# Side-chain substitutions in a minibinder against a halobacterial cupin

The surface covered by the starting binder consists mostly of loops, where a methionine, a proline and histidines lie among charged and polar side chains. It belongs to a cupin type-2 domain-containing protein from Halobacteria, and the binder is a helical miniprotein of 63 residues.

Target sequence: MSAYKQVNYNEIEPVSGAMHALGDSLDSKQVGVSVVRCDPGWRNMPHDHAENDHEEIYILIDGEATVVIDDDEITMESGDAVWIEPSATRQIRNSDTESAFVLVSAPASRCVAASCEGDDDFWSIEGFVG

Starting binder sequence: RYFDEDDPEDYELWRKAYRLFQRWRERGDEEAYREFLRYKAEYKRRFPEWTEKDDRDLFYGQG

The two are predicted to dock like this:
Amino acid sequence: MSAYKQVNYNEIEPVSGAMHALGDSLDSKQVGVSVVRCDPGWRNMPHDHAENDHEEIYILIDGEATVVIDDDEITMESGDAVWIEPSATRQIRNSDTESAFVLVSAPASRCVAASCEGDDDFWSIEGFVG
Amino acid sequence: RYFDEDDPEDYELWRKAYRLFQRWRERGDEEAYREFLRYKAEYKRRFPEWTEKDDRDLFYGQG
């Protein structure tokens, strides 16, 4: 088994006309990643991840878009990121121009370390000494 | 007729099925899968023009 896998998202047939899910090609275990190339006016269904308990981060890497989270409309510009708790209803509403997102997800409550007690800050760089 | 995402009854039917689908995918909940299949049968009855692509888009293509 190789130590890595590589894919170009353009090789992946999109779902919903926009979404290139990388997980199957990369065989990722804990992290879900999708590249979403949104045509003008594209939108998905309002939905949540309460039943699979996944947290998500949407990163807008090109263009402009609105993300609706519950009743809040959030205007995003290229470079913006938003974290979304699993139970929140979310929807992308693209603008009148093309945009692109990277969606990153992982189980919110599942622990992968041998001991998770005290690992709540595990991604934090506070106190890191290089 | 076609599924209309702006129709509240259509949306709620999908959302219930979507939640069962997500539970099955995450946890292997076989009861959730059987209930999900019942909702898919309801889709076919209500939306006879429903295709395999529509299934993929609605259950795998939302994010």
């Amino acid at each position: 088994m190789s130590a890595y896998k590589q894919v170009n998202y353009n090789e992946i047939e999109p779902v919903s006309g926009a979404m290139h899910a990388l997980g199957d090609s990369l065989d990722s275990k804990q992290v879900g990643v999708s590249v979403v190339r949104c045509d003008p006016g594209w939108r998905n269904m309002p939905h949540d991840h309460a039943e699979n308990d996944h947290e998500e981060i949407y990163i807008l890497i090109d263009g402009e878009a609105t993300v609706v989270i519950d009743d809040d409309e959030i205007t995003m510009e290229s470079g913006d990121a938003v974290w979304i708790e699993p139970s929140a209803t979310r929807q992308i509403r693209n603008s009148d121009t093309e945009s692109a997102f990277v969606l990153v997800s992982a189980p919110a409550s599942r622990c992968v370390a041998a001991s998770c007690e005290g690992d709540d800050d595990f991604w934090s760089i506070e106190g890191f000494v290089g | 007729r076609y599924f209309d995402e702006d129709d509240p009854e259509d949306y709620e039917l999908w959302r219930k099925a979507y939640r069962l689908f997500q539970r099955w995918r995450e946890r292997g909940d076989e009861e959730a899968y059987r209930e999900f299949l019942r909702y898919k049968a309801e889709y076919k009855r209500r939306f006879p023009e429903w295709t395999e692509k529509d299934d993929r888009d609605l259950f795998y293509g939302q994010g």

All structures here are modelled, and effects on binding are computed from them, not measured. Each variant is made from the running best, initially the starting design, and compared with it.

## 1. Y18→V/Q22→R

This pair of substitutions in the binder's first helix comes out far behind in the prediction. Beforehand, Y18 rests against target H47 and Q22 hydrogen-bonds to target N52. Valine lacks the reach of the tyrosine ring, while arginine is longer than glutamine and charged. The variant cannot be placed reliably on the target, and the two effects cannot be separated.

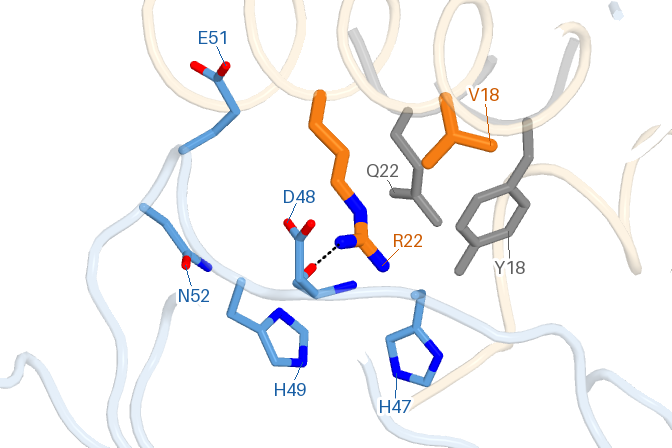
Y18→V/Q22→R near target H47, D48 and N52, with old side chains gray, new ones orange and target residues blue. In every panel, a dashed line is a polar contact in that particular model; the description keeps to bonds found in a majority of the models.

## 2. W14→Y/Q22→R

With W14→Y/Q22→R, the design is far less likely to bind, by the model. In the first helix, W14 spans target M45, P46 and H47, a patch that the smaller tyrosine may cover less well. No dependable binding arrangement emerges. Q22→R is shared with variant 1 and could contribute to both losses, but it is not isolated.

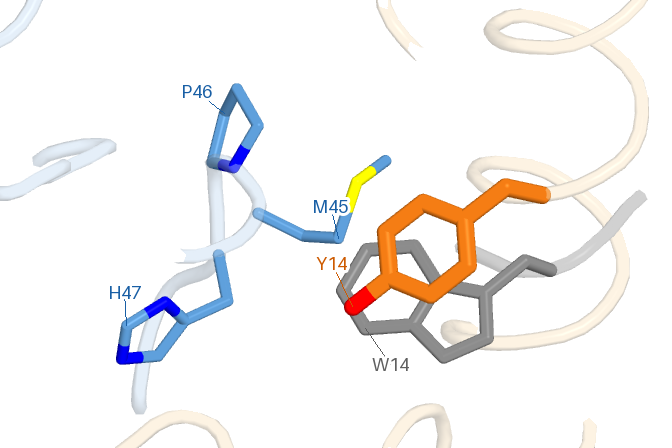
W14→Y beside target M45, P46 and H47.

## 3. Y18→N

Y18→N alone comes out behind in the prediction. A short polar amide replaces the ring that lies against target H47. The new contacts are uncertain, but losing a broad, flat partner for the histidine is a plausible cost.

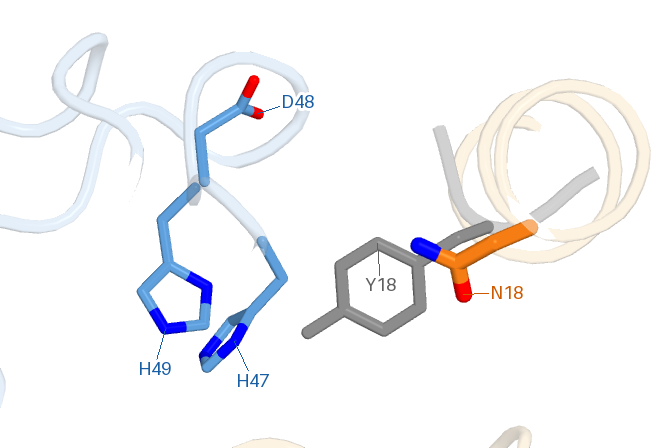
Y18→N beside target H47, D48 and H49.

## 4. Y18→T

Y18→T leaves the design much less likely to bind, by the model. Threonine, like valine, is short and branches near the backbone, and again the binder has no trustworthy placement. Together, the substitutions at this position suggest that the ring against target H47 matters, although all three replacements may also suit a helix poorly.

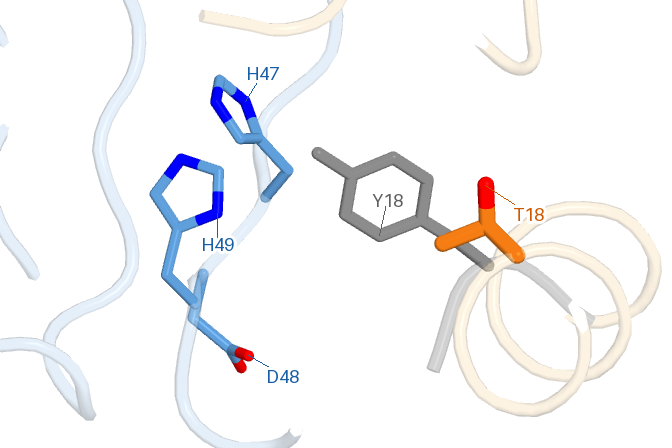
Y18→T with target H47, D48 and H49.

## 5. Q62→K

Q62→K, in the binder's terminal loop, falls far behind in the prediction. Q62 hydrogen-bonds through its backbone to target N44 and H47, while its side chain bonds to the backbone of target M45 and lies against M45 and H47. The lysine variant gives no reliable contacts to compare. A positive charge may be hard to accommodate in this closely fitted site.

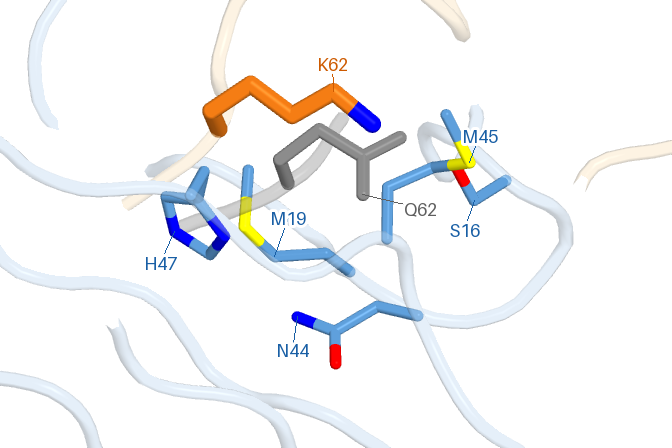
Q62→K among target N44, M45 and H47.

## 6. L58→I

L58→I, in the third helix, makes the design less likely to bind, by the model. Leucine touches target M45, whereas isoleucine holds no consistent contact, and the binder shifts. Binder E5 and Y11 also lose M45, and binder D6 loses its salt bridge to target R43. New contacts from binder E5 and W14 to target P46, and from E5 to target Q91, apparently do not compensate. Since the two side chains are isomers, shape is the likely difference.

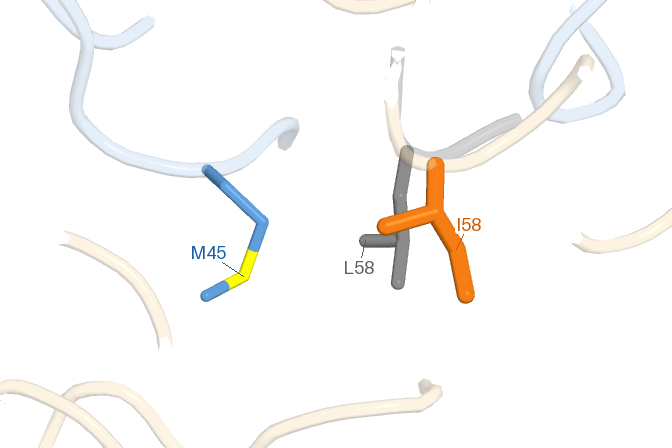
L58→I beside target M45.

## 7. E5→I

E5→I, in the binder's opening loop, comes out ahead in the prediction and becomes the running best. Glutamate forms a salt bridge with target R43 and touches target M45. Isoleucine gives up the bridge and lies against both M45 and target P46. Covering this nonpolar pair appears to be worth more than the charge pairing.

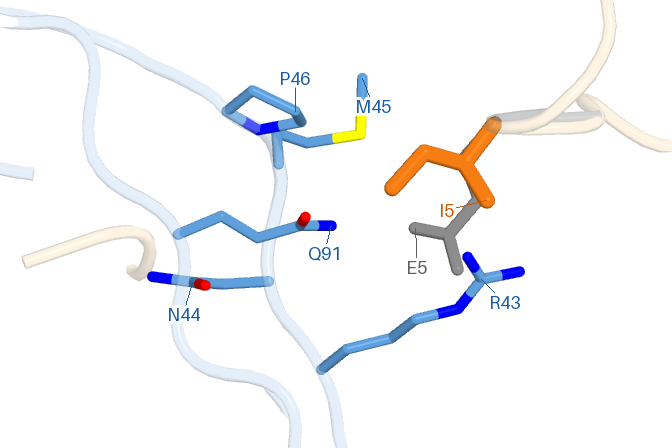
E5→I near target R43, M45 and P46, with the old binder superimposed on the new pose.

## 8. E26→D/R27→N

E26→D/R27→N comes out behind in the prediction. In the running best, these first-helix residues reach two target loops: E26 contacts target N52 and S109, while R27 lies along target E51, pairing with its charge and bonding to its backbone. D26 hydrogen-bonds to N52 but loses S109, and N27 keeps only the backbone bond. Shorter reach or the missing salt bridge could explain the loss.

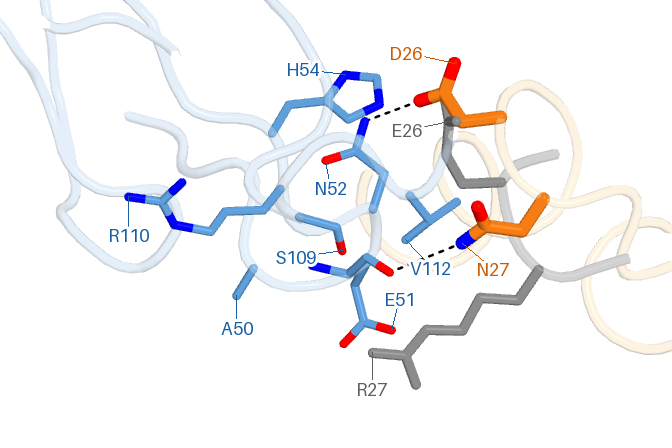
E26→D/R27→N near target E51, N52 and S109.

## 9. Q62→L

With Q62→L, the design is about as likely to bind, by the model, and glutamine stays. Leucine preserves the packing against target M45 and H47 and the backbone bond to target N44, but loses the other hydrogen bonds. Gains elsewhere, including binder F21 against target W123, may offset this. Compared with lysine, the result suggests that a neutral side chain that fits matters more than the amide itself.

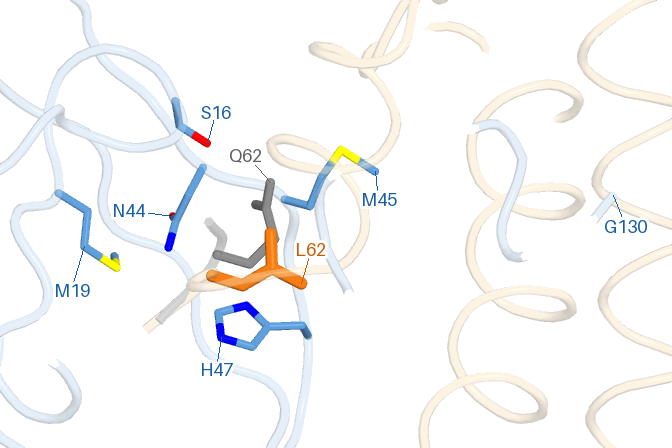
Q62→L among target N44, M45 and H47.

## 10. I5→F

I5→F comes out about level in the prediction, so isoleucine is retained. The ring keeps target M45 but trades target P46 for R43, and binder Q22 and E26 add contacts with target N52. Either hydrophobic shape seems acceptable at this position.

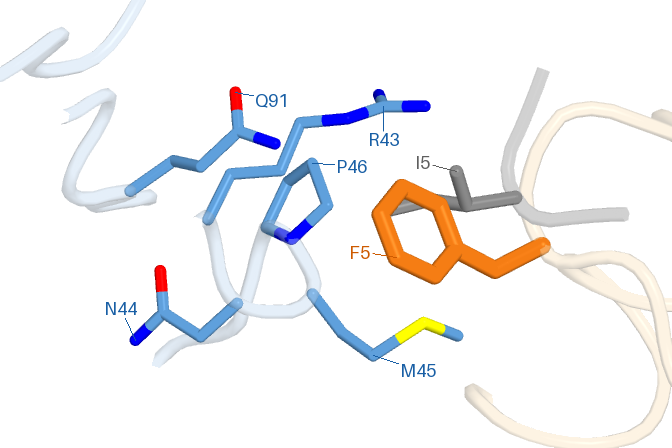
I5→F near target R43, M45 and P46.

## 11. Y60→M

Y60→M, in the third helix, makes the design more likely to bind, by the model, and is carried forward. Both side chains touch target I125, and flexible methionine may fit that aliphatic partner more easily. Hydrogen bonds also appear from binder R25 to target S109 and from binder E26 to target N52, so the benefit need not be local.

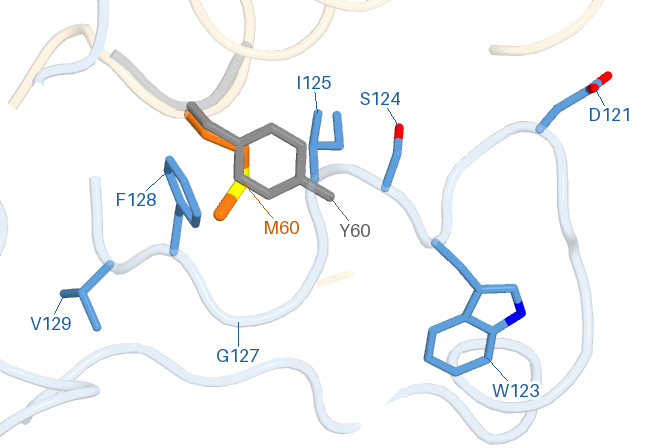
Y60→M near target W123, I125 and F128.

## 12. E26→Y

E26→Y roughly ties with the running best in the prediction and is not kept. Glutamate's hydrogen bonds to target N52 and S109 give way to packing against those residues and target R110. Binder K40 and D55 gain contact with target F128, but binder M60 leaves target I125, and binder Q22 and R25 each lose a hydrogen bond. These changes may cancel.

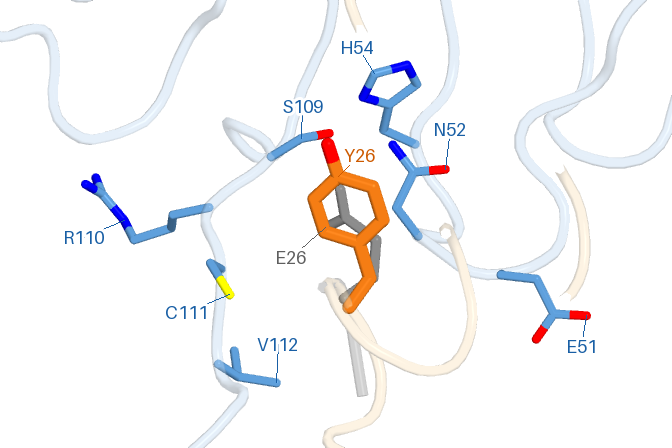
E26→Y near target N52, S109 and R110.

## 13. E26→R

E26→R leaves the design about as likely to bind, by the model, and the running best stands. Arginine lies against target N52 and S109 and bonds to the backbones of target N52 and A108, replacing glutamate's hydrogen bonds. Elsewhere, binder R19 loses a salt bridge to target E51, while binder Y33 meets target F128. Tolerance of the reversal suggests that binder position 26 needs no particular charge.

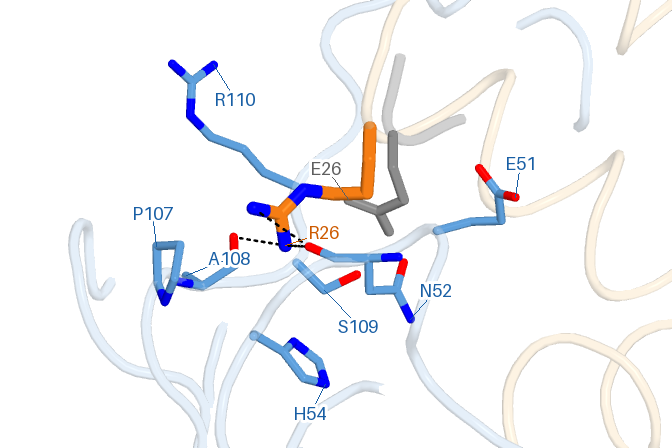
E26→R near target N52, A108 and S109.

## 14. E30→D/Q62→D

The prediction puts E30→D/Q62→D behind. In the second helix, E30 hydrogen-bonds to target A114 and S115, whereas the shorter D30 has no lasting contact. D62 keeps its backbone bonds and its packing on target H47 but loses target M45, and neighbouring binder G61 loses its bond to target S16. Either substitution could be responsible, though the result fits a preference for a neutral residue at position 62.

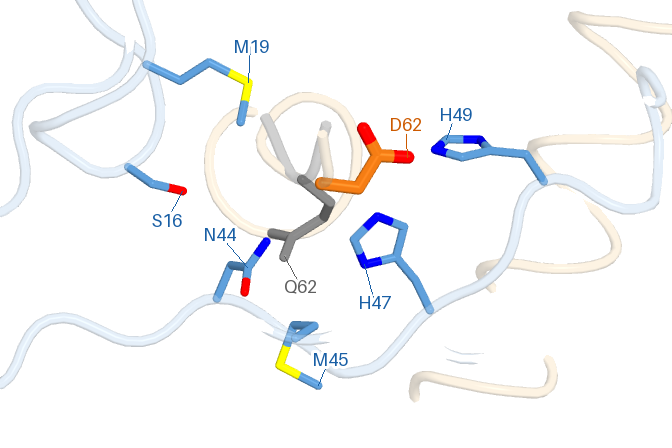
Q62→D among target S16, N44, M45 and H47.

## 15. E26→S/D55→F

The prediction puts E26→S/D55→F ahead, and both substitutions enter the running best. Serine stays against target N52 and exchanges the hydrogen bonds to target N52 and S109 for one to the backbone of target E51. Neither residue at position 55, in the third helix, touches the target consistently. Binder Y33 and D57 gain packing on target S115 and V15, respectively, while binder R25 loses its bond to S109. The contacts do not reveal which substitution helps.

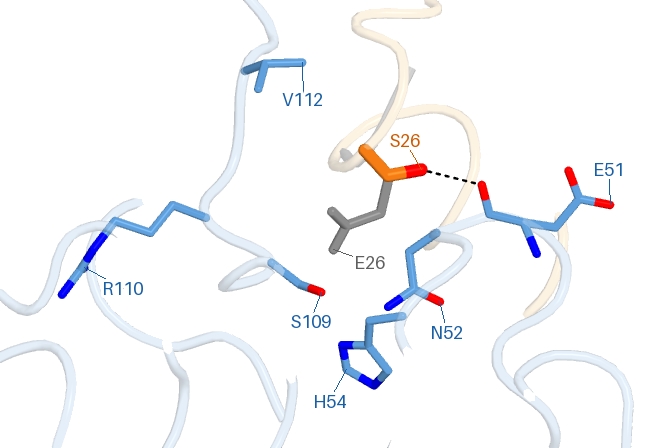
E26→S near target E51, N52 and S109.

## 16. R19→I

R19→I, in the first helix, comes out about even in the prediction and is not adopted. In the running best, arginine touches target E51 without a salt bridge, and isoleucine does the same. The positive charge therefore seems dispensable in this setting.

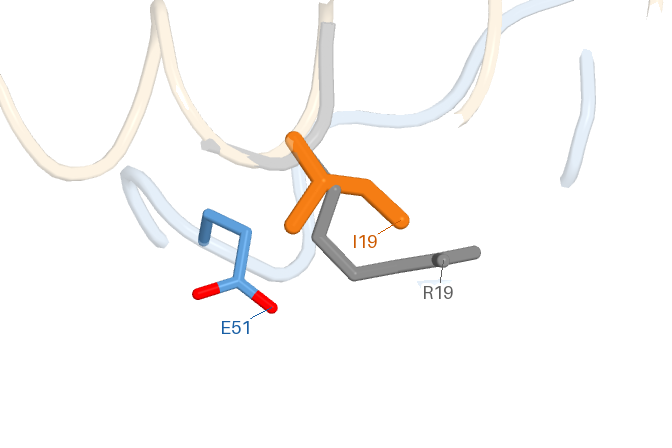
R19→I beside target E51.

## 17. G28→M

With G28→M, the design is less likely to bind, by the model, so glycine remains. In the loop after the first helix, G28 only grazes target V112 and A113. Methionine finds no stable partner, and binder E30 loses a hydrogen bond to target S115. Glycine may permit a turn that positions E30.

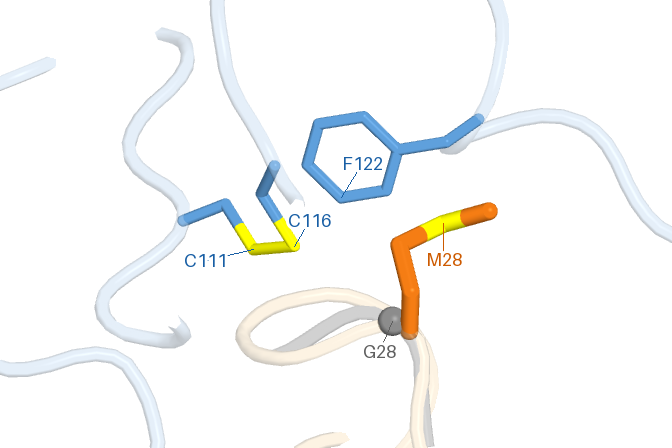
G28→M near target C111, C116 and F122, with the old binder superimposed on the new pose.

## The final design and its interface

The overall best is variant 15, which carries E5→I/E26→S/D55→F/Y60→M. It comes out far ahead of the starting design in the prediction, and its interface is modelled with confidence.

Final binder sequence: RYFDIDDPEDYELWRKAYRLFQRWRSRGDEEAYREFLRYKAEYKRRFPEWTEKDFRDLFMGQG

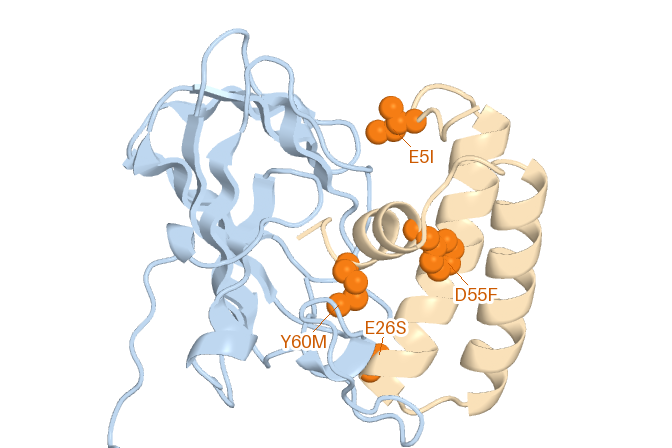
The whole final complex, with the target pale blue, the binder pale orange and side chains that differ from the start as orange spheres.

The predictions favor nonpolar and aromatic cover over target M45, P46 and H47. On the binder, this means isoleucine or phenylalanine at position 5, tyrosine at 18 and leucine at 58, supported by F3, Y11 and W14, whose individual contributions are untested. Binder position 62 suits neutral glutamine or leucine, within a tail whose backbone hydrogen-bonds to the target.

Around this patch, the favored design makes polar contacts: binder Q22 bonds to target D48, H49 and N52, binder R23 and R27 pair with target E51, and binder E30 reaches target A114 and S115. Binder W24 and R25 lie against that same target loop. Methionine is preferred to tyrosine at binder position 60, positions 19 and 26 tolerate different chemistries, and S26 and F55 are supported only as a pair.

The predictions argue against small residues at binder position 18, isoleucine at 58, lysine at 62 and methionine in place of G28. With less certainty, because they occur only in pairs, they also disfavor tyrosine at 14, arginine at 22, aspartate at 62 and shorter side chains at 27 and 30.